# An antibody Fv against a BamA POTRA domain

The target is a POTRA domain of the outer membrane protein assembly factor BamA from *Neisseria meningitidis* serogroup B.

Target sequence: PTIGSLNITGAKMLQNDAIKKNLESFGLAQSQYFNQATLNQAVAGLKEEYLGRGKLNIQITPKVTKLARNRVDIDITIDEG

Starting Fv (H: marks heavy-chain residues and L: light-chain residues, target residues have no prefix, and each chain is numbered sequentially): VH: EVQLVESGGGLVQPGGSLRLSCAASGFTVLNFAMHWVRQAPGKGLEWVGAIQAFNGNTNYADSVKGRFTISADTSKNTAYLQMNSLRAEDTAVYYCARAFGLGPRPYLTYWGQGTLVTVSS VL: DIQMTQSPSSLSASVGDRVTITCRASQVIDDDLAWYQQKPGKAPKLLIYAADNLESGVPSRFSGSGSGTDFTLTISSLQPEDFATYYCQQYDSLPFTFGQGTKVEIK

All structures and outcomes described here come from computation, and none has been measured.

## CDR-H3 and its surroundings

In trial 1, H:Tyr110→Val is predicted to be about neutral for binding. The tyrosine, at the end of CDR-H3, only grazes Gly52, and the valine has no lasting contact with the target. A backbone hydrogen bond appears between H:Leu30 and Gln41, without evident benefit. The ring seems to contribute little from this peripheral site. The starting design remains the incumbent, the best design so far, on which each trial is built and against which it is judged.

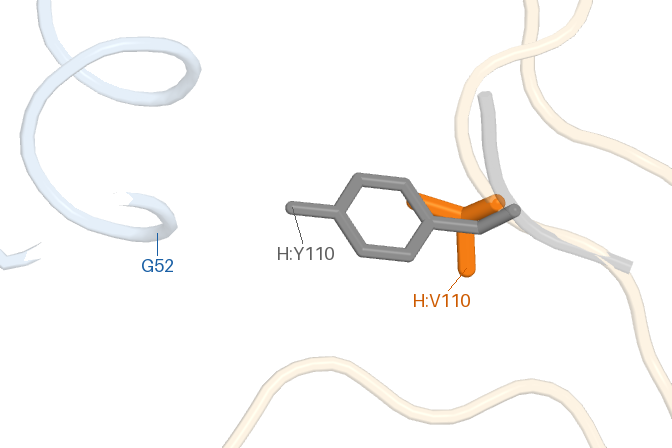
H:Tyr110→Val beside Gly52, with the old side chain in gray, the new one in orange and the target in blue. Only one of the repeated predictions is pictured each time, with dashes for its possible hydrogen bonds; a bond that most other predictions lack is treated as absent in the text.

Trial 2 combines H:Phe32→Arg, H:Gly101→Pro and H:Pro104→Thr, which together are predicted to make the Fv bind worse. In the incumbent, H:Phe32 lies against Gly45, Glu48 and Glu49, the backbone of H:Gly101 hydrogen-bonds to Glu49, and H:Pro104 rests on Ser25. The variant cannot be placed reliably on the target, so its contacts are unknown. Proline restricts the backbone and lacks glycine's amide hydrogen, which could matter at H:101, but no single mutation can be blamed. None is kept.

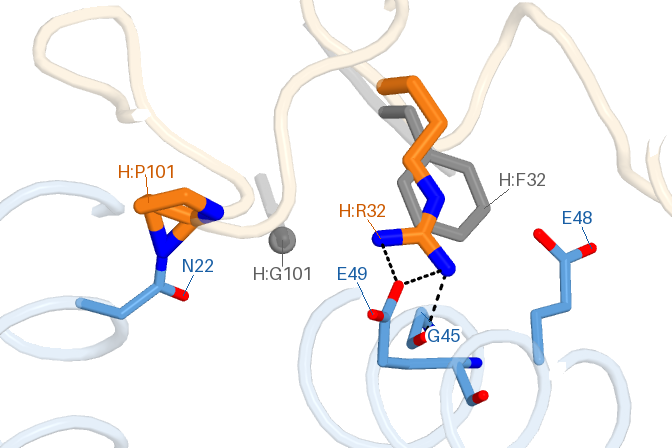
H:Phe32→Arg and H:Gly101→Pro, shown with Asn22, Gly45, Glu48 and Glu49.

After H:Leu102→Pro in trial 3, the Fv is expected to bind far more tightly. The leucine contacts Phe26, Gln41 and Ala42, and its backbone hydrogen-bonds to Asn22. Proline gives up that bond and settles against Leu23 and Phe26. Elsewhere, H:Leu30 gains a backbone hydrogen bond to Gln41, H:Arg98 is no longer close to the like charge of Arg53, and H:Phe32 loses contact with Glu49.

A compact nonpolar ring plausibly fits this hydrophobic patch between the target's helices, and it may also hold the loop in a shape suited to binding. The variant becomes the incumbent.

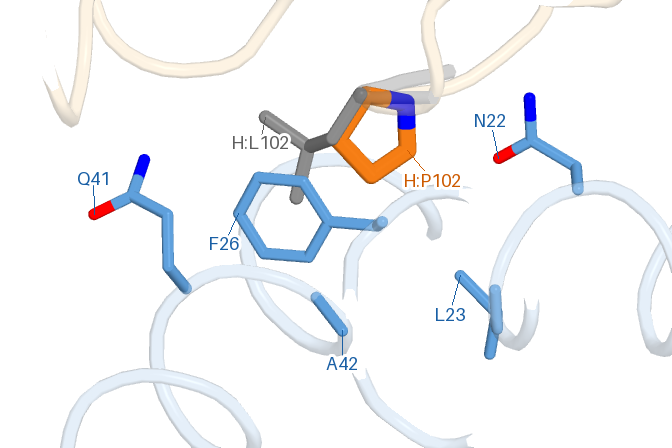
H:Leu102→Pro among Asn22, Leu23, Phe26, Gln41 and Ala42.

Carrying H:Pro102→Trp in trial 4, the Fv is greatly impaired in predicted binding relative to the incumbent. The indole keeps contact with Phe26 and extends to Thr38, Gln41 and Ala42, but it does not touch Leu23. H:Asn31 also comes away from Gly45. The broader footprint apparently cannot replace the close fit or rigidity of proline, which is retained.

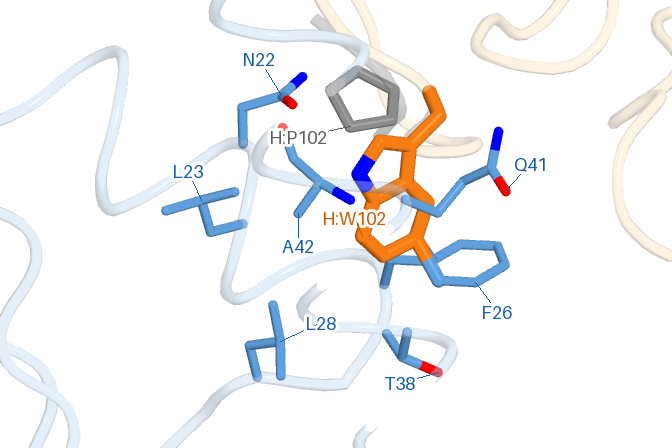
H:Pro102→Trp with nearby target residues, including Leu23, Phe26, Thr38, Gln41 and Ala42.

In trial 5, H:Pro102→Phe is predicted to be strongly unfavorable for binding. The phenyl ring meets Phe26 and Ala42 and again misses Leu23. H:Leu30 loses its bond to Gln41, H:Phe54 leaves Ala37, H:Arg105 leaves Ser25, and H:Arg98 is once more near Arg53. Leucine, tryptophan and phenylalanine are all hydrophobic, yet all fall well short of proline, which suggests that shape and backbone geometry govern this position. The incumbent stands.

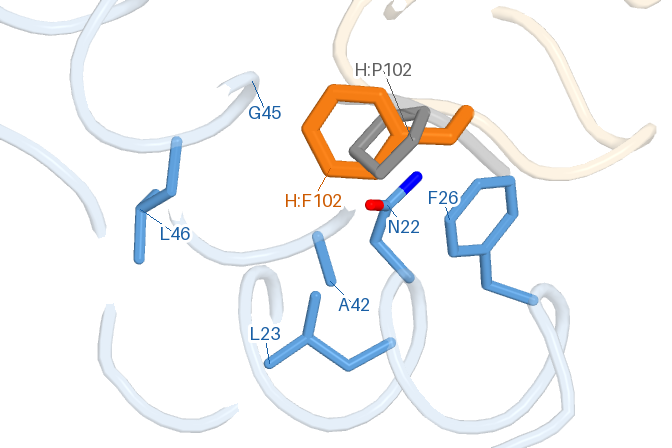
H:Pro102→Phe with nearby target residues, including Leu23, Phe26 and Ala42.

## CDR-H1 and the helix bearing Gln41 and Glu48

Trial 6 introduces H:Asn31→Gly, which is predicted to make the Fv bind worse. The asparagine hydrogen-bonds to Gln41 and Glu48 and lies over Gly45, so its short amide spans successive turns of the helix. Glycine only brushes Gln41 and Gly45, and the neighboring bond from H:Leu30 to Gln41 disappears too. The loss of these polar links is the likely cost, and asparagine stays.

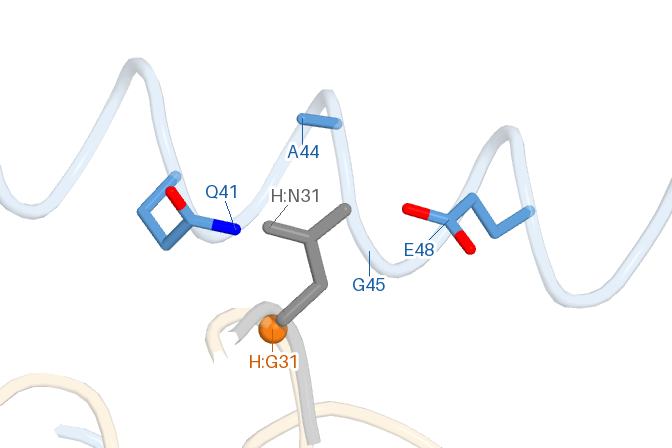
H:Asn31→Gly opposite Gln41, Ala44, Gly45 and Glu48.

After H:Phe32→Gly in trial 7, the Fv is expected to bind much more loosely. The phenylalanine covers Gly45 and Glu48, whereas glycine makes no persistent contact. H:Asn31 shifts from Gly45 toward Ala44 and Glu48, and H:Arg98 gains a salt bridge to Glu48, but these do not compensate. A glycine in a helix, such as Gly45, leaves a flat opening that a partner's ring can cover. Removing the ring probably leaves a void there and may loosen CDR-H1. The mutation is dropped.

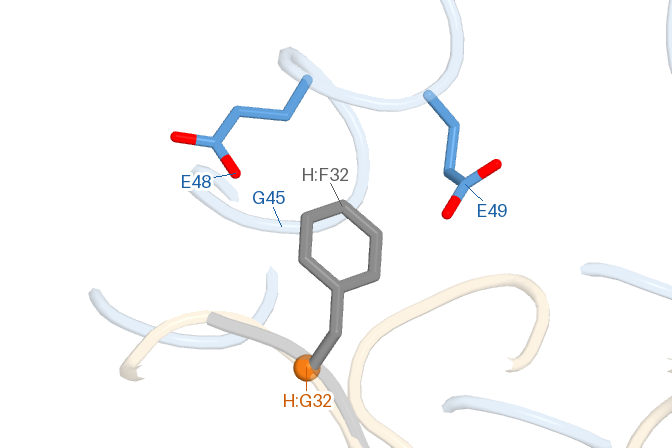
H:Phe32→Gly opposite Gly45, Glu48 and Glu49.

Carrying H:Asn31→Tyr, H:Pro102→Phe and L:Asn53→Glu in trial 8, the Fv is severely impaired in predicted binding. H:Tyr31 spreads over Gln41, Ala44, Gly45 and Glu48 without the hydrogen bonds of asparagine. H:Phe102 touches Ser25 and Phe26 but not Leu23, and L:Glu53 stays against Gln15 while losing the hydrogen bond to it. Backbone bonds also rearrange, with H:Gly103 gaining one to Ser25 and H:Phe100 losing one to Asn22.

H:Pro102→Phe alone already produces a large predicted loss, so the other two mutations cannot be judged from this variant. All three are discarded.

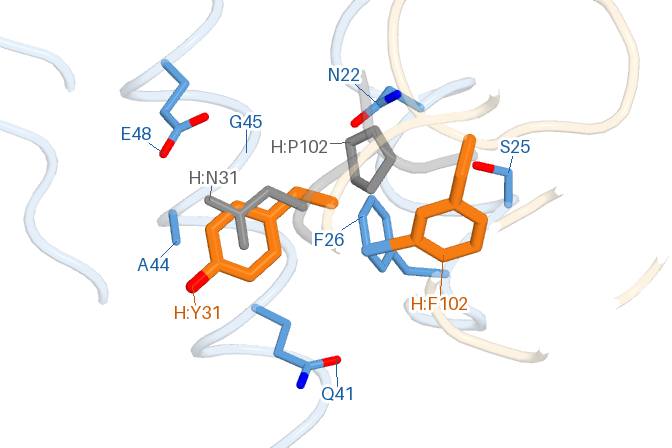
H:Asn31→Tyr and H:Pro102→Phe, shown with Asn22, Ser25, Phe26, Gln41, Ala44, Gly45 and Glu48.

## Glycines of CDR-H3 and the base of CDR-H1

In trial 9, H:Gly101→His is predicted to be highly unfavorable for binding. The glycine's backbone hydrogen-bonds to Glu49. Histidine loses that bond and reaches between the helices, touching Leu23, Ala42, Gly45 and Leu46 and hydrogen-bonding to the backbone of Ala42 and Leu46. Meanwhile, H:Pro102 parts from Leu23, H:Leu30 from Gln41 and H:Phe54 from Ala37. The new side chain seems to win its contacts by displacing better ones, while putting a polar ring in largely nonpolar surroundings. Glycine is kept.

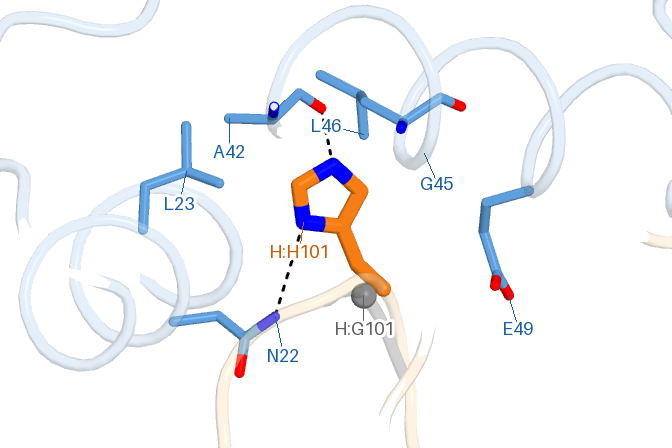
H:Gly101→His among Asn22, Leu23, Ala42, Gly45, Leu46 and Glu49.

Trial 10 makes the mutation H:Gly103→Asp, and the Fv is predicted to bind worse for it. The glycine has a backbone hydrogen bond to Asn22, which the aspartate exchanges for a hydrogen bond and close contact with Ser25. H:Pro102 again loses Leu23, and both H:Pro104 and H:Arg105 lose their packing against Ser25. The turn probably depends on glycine's small size or conformational freedom to seat its neighbors. The incumbent is unchanged.

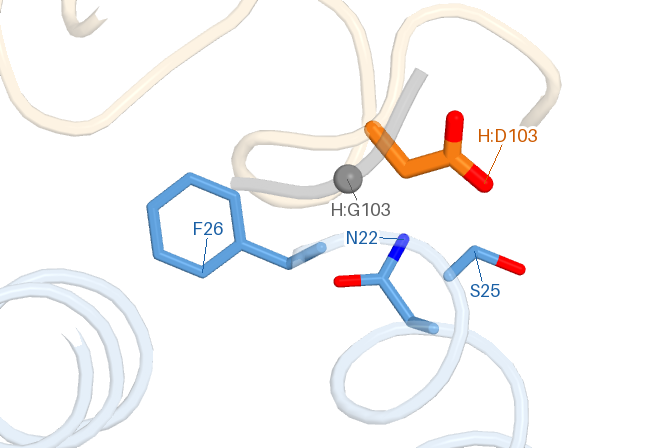
H:Gly103→Asp near Asn22, Ser25 and Phe26.

After H:Phe27→Lys in trial 11, the Fv is expected to bind far more loosely. The phenylalanine has only a glancing contact with Glu48, and the lysine variant yields no trustworthy binding arrangement, so direct contacts do not explain the result. In antibodies, an aromatic residue here commonly tucks into the heavy domain and supports CDR-H1. Losing that support could outweigh any attraction between lysine and Glu48. Phenylalanine remains.

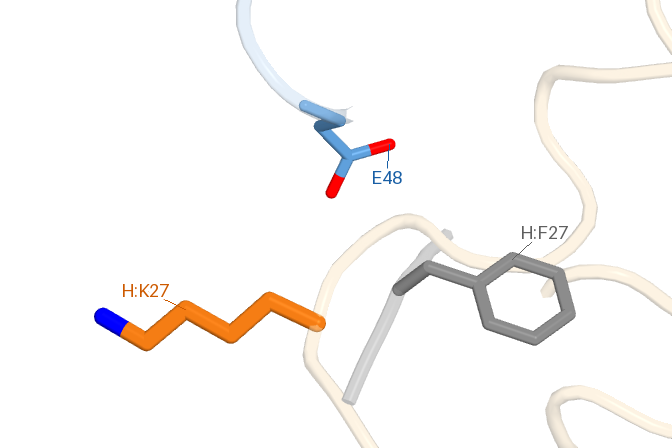
H:Phe27→Lys near Glu48, with the variant superimposed on the incumbent's pose.

## Around the helix bearing Lys21 and Ser25

Carrying H:Pro104→Glu in trial 12, the Fv is improved in predicted binding over the incumbent. Proline simply rests against Ser25, whereas the glutamate hydrogen-bonds to it through its backbone. H:Gln52 in CDR-H2 now bonds to the backbone of Ser25 and touches Phe26. H:Phe100 gains Ala18 and loses Leu14, while H:Phe32 loses Gly45 and H:Phe54 loses Ala37.

The glutamate forms no salt bridge with the target, so the benefit may come from freeing the backbone and restoring its amide hydrogen more than from charge. Threonine also restores that hydrogen, but in trial 2 its effect is obscured by the accompanying mutations. The glutamate variant becomes the incumbent.

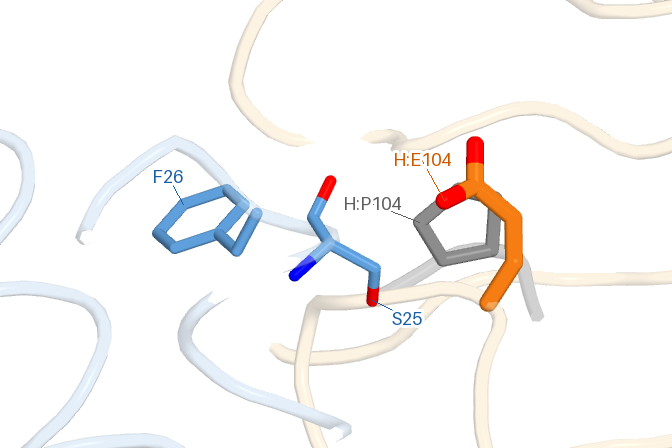
H:Pro104→Glu beside Ser25 and Phe26.

In trial 13, the combination of H:Ala53→Pro, H:Pro106→Ala and H:Tyr107→Phe is predicted to be favorable for binding. H:53 has no stable target contact before or after. At H:106, proline skims Ala18 and Asn22 and alanine skims only Asn22, while at H:107 a faint contact moves from Ala18 to Leu14 and Arg53. H:Phe54 regains Ala37, and L:Asn53 takes over from L:Tyr49 in packing against Gln15.

These small changes do not clearly account for the gain, which may reflect loop shape and cannot be assigned to one mutation. All three pass into the new incumbent.

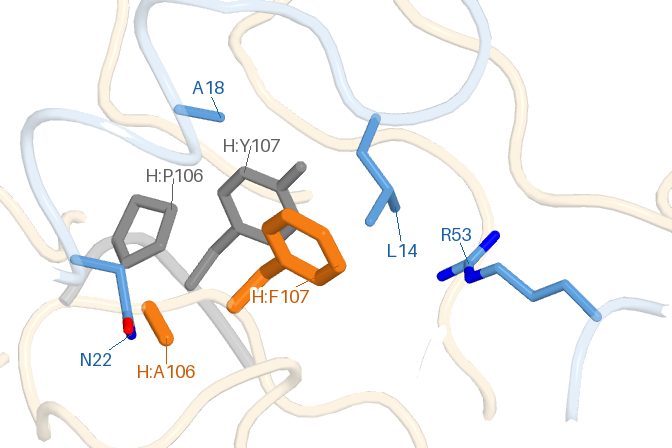
H:Pro106→Ala and H:Tyr107→Phe, shown with Leu14, Ala18, Asn22 and Arg53.

Trial 14 reverses a charge with H:Arg105→Glu, which is predicted to make the Fv bind worse. The arginine lies against Lys21 despite their like charges, and its backbone hydrogen-bonds to Asn22 and Ser25. Glutamate bonds to and touches Ser25 but forms no salt bridge with Lys21. Although H:Phe32 and H:Phe100 recover some contacts, hydrogen bonds are lost from H:Gln52 to Ser25, L:Tyr49 to Met13 and L:Asn53 to Gln15.

Lys21 already has an acidic partner in L:Asp32, so another acid may add little, while arginine's long side chain offers useful packing. Arginine is retained.

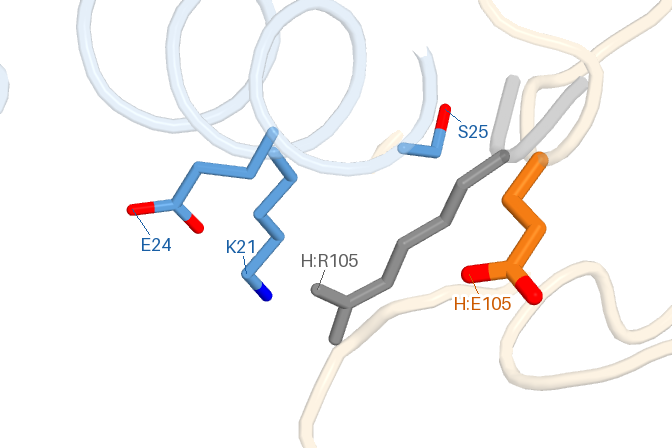
H:Arg105→Glu near Lys21, Glu24 and Ser25.

After L:Asp30→Trp in trial 15, the Fv is expected to bind more loosely. The aspartate lies at the fringe of Lys21, and the tryptophan finds no consistent contact. H:Gln52 loses its hold on Ser25 and Phe26, L:Asn53 loses its bond to Gln15, and H:Arg98 approaches Arg53. Removing a negative charge near the lysine may contribute, although the local contact is too faint to explain the result fully. The mutation is not kept.

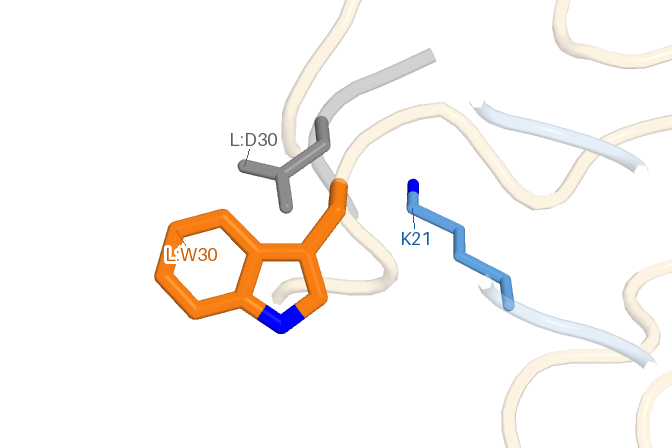
L:Asp30→Trp near Lys21.

## The complex as a whole

The best design is that of trial 13, which is predicted to bind far better than the starting Fv and has a confidently modelled interface. It carries H:Ala53→Pro, H:Leu102→Pro, H:Pro104→Glu, H:Pro106→Ala and H:Tyr107→Phe, with the light chain unchanged.

Final Fv: VH: EVQLVESGGGLVQPGGSLRLSCAASGFTVLNFAMHWVRQAPGKGLEWVGAIQPFNGNTNYADSVKGRFTISADTSKNTAYLQMNSLRAEDTAVYYCARAFGPGERAFLTYWGQGTLVTVSS VL: DIQMTQSPSSLSASVGDRVTITCRASQVIDDDLAWYQQKPGKAPKLLIYAADNLESGVPSRFSGSGSGTDFTLTISSLQPEDFATYYCQQYDSLPFTFGQGTKVEIK

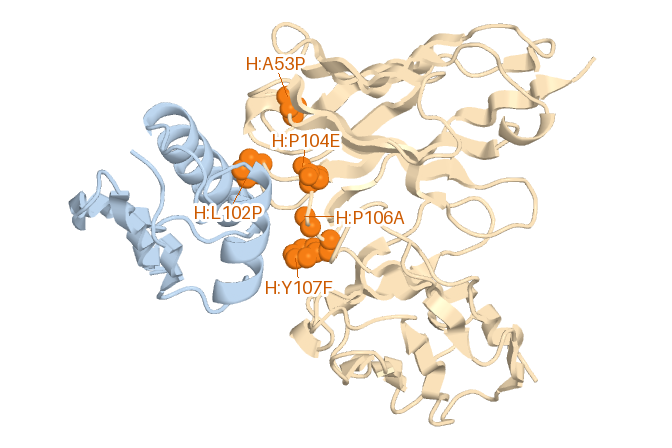
The whole final complex, with the target in pale blue, the Fv in pale orange and the side chains that differ from the start as orange spheres.

## What this target asks of a binder

The predictions favor a compact CDR-H3 tip between the target's helices, with proline at H:102 against Leu23 and Phe26 and glycines on either side. They favor glutamate over proline at H:104 and arginine over glutamate at H:105, where the backbone bonds to Ser25 and Asn22. Along the Gln41 to Glu49 helix, they favor a hydrogen-bonding amide at H:31 and an aromatic ring at H:32, with H:Phe27 as a probable support.

The modelled interface also relies on contacts never tested alone. H:Phe100 covers Ala18, Ile19, Asn22 and Glu49, and H:Phe54 covers Phe26, Ala37 and Gln41. Salt bridges join H:Arg98 to Glu49, L:Asp32 to Lys21 and L:Glu55 to Arg53, while L:Tyr49 and L:Asn53 hold the loop from Met13 to Gln15.

The predictions disfavor bulky rings at H:101 and H:102, aspartate at H:103, glycine at H:31 or H:32, and tryptophan in place of L:Asp30. They also caution against choosing a charge merely because the opposite charge lies nearby. On this surface, they favor a closely seated loop over additional side-chain contacts that displace it.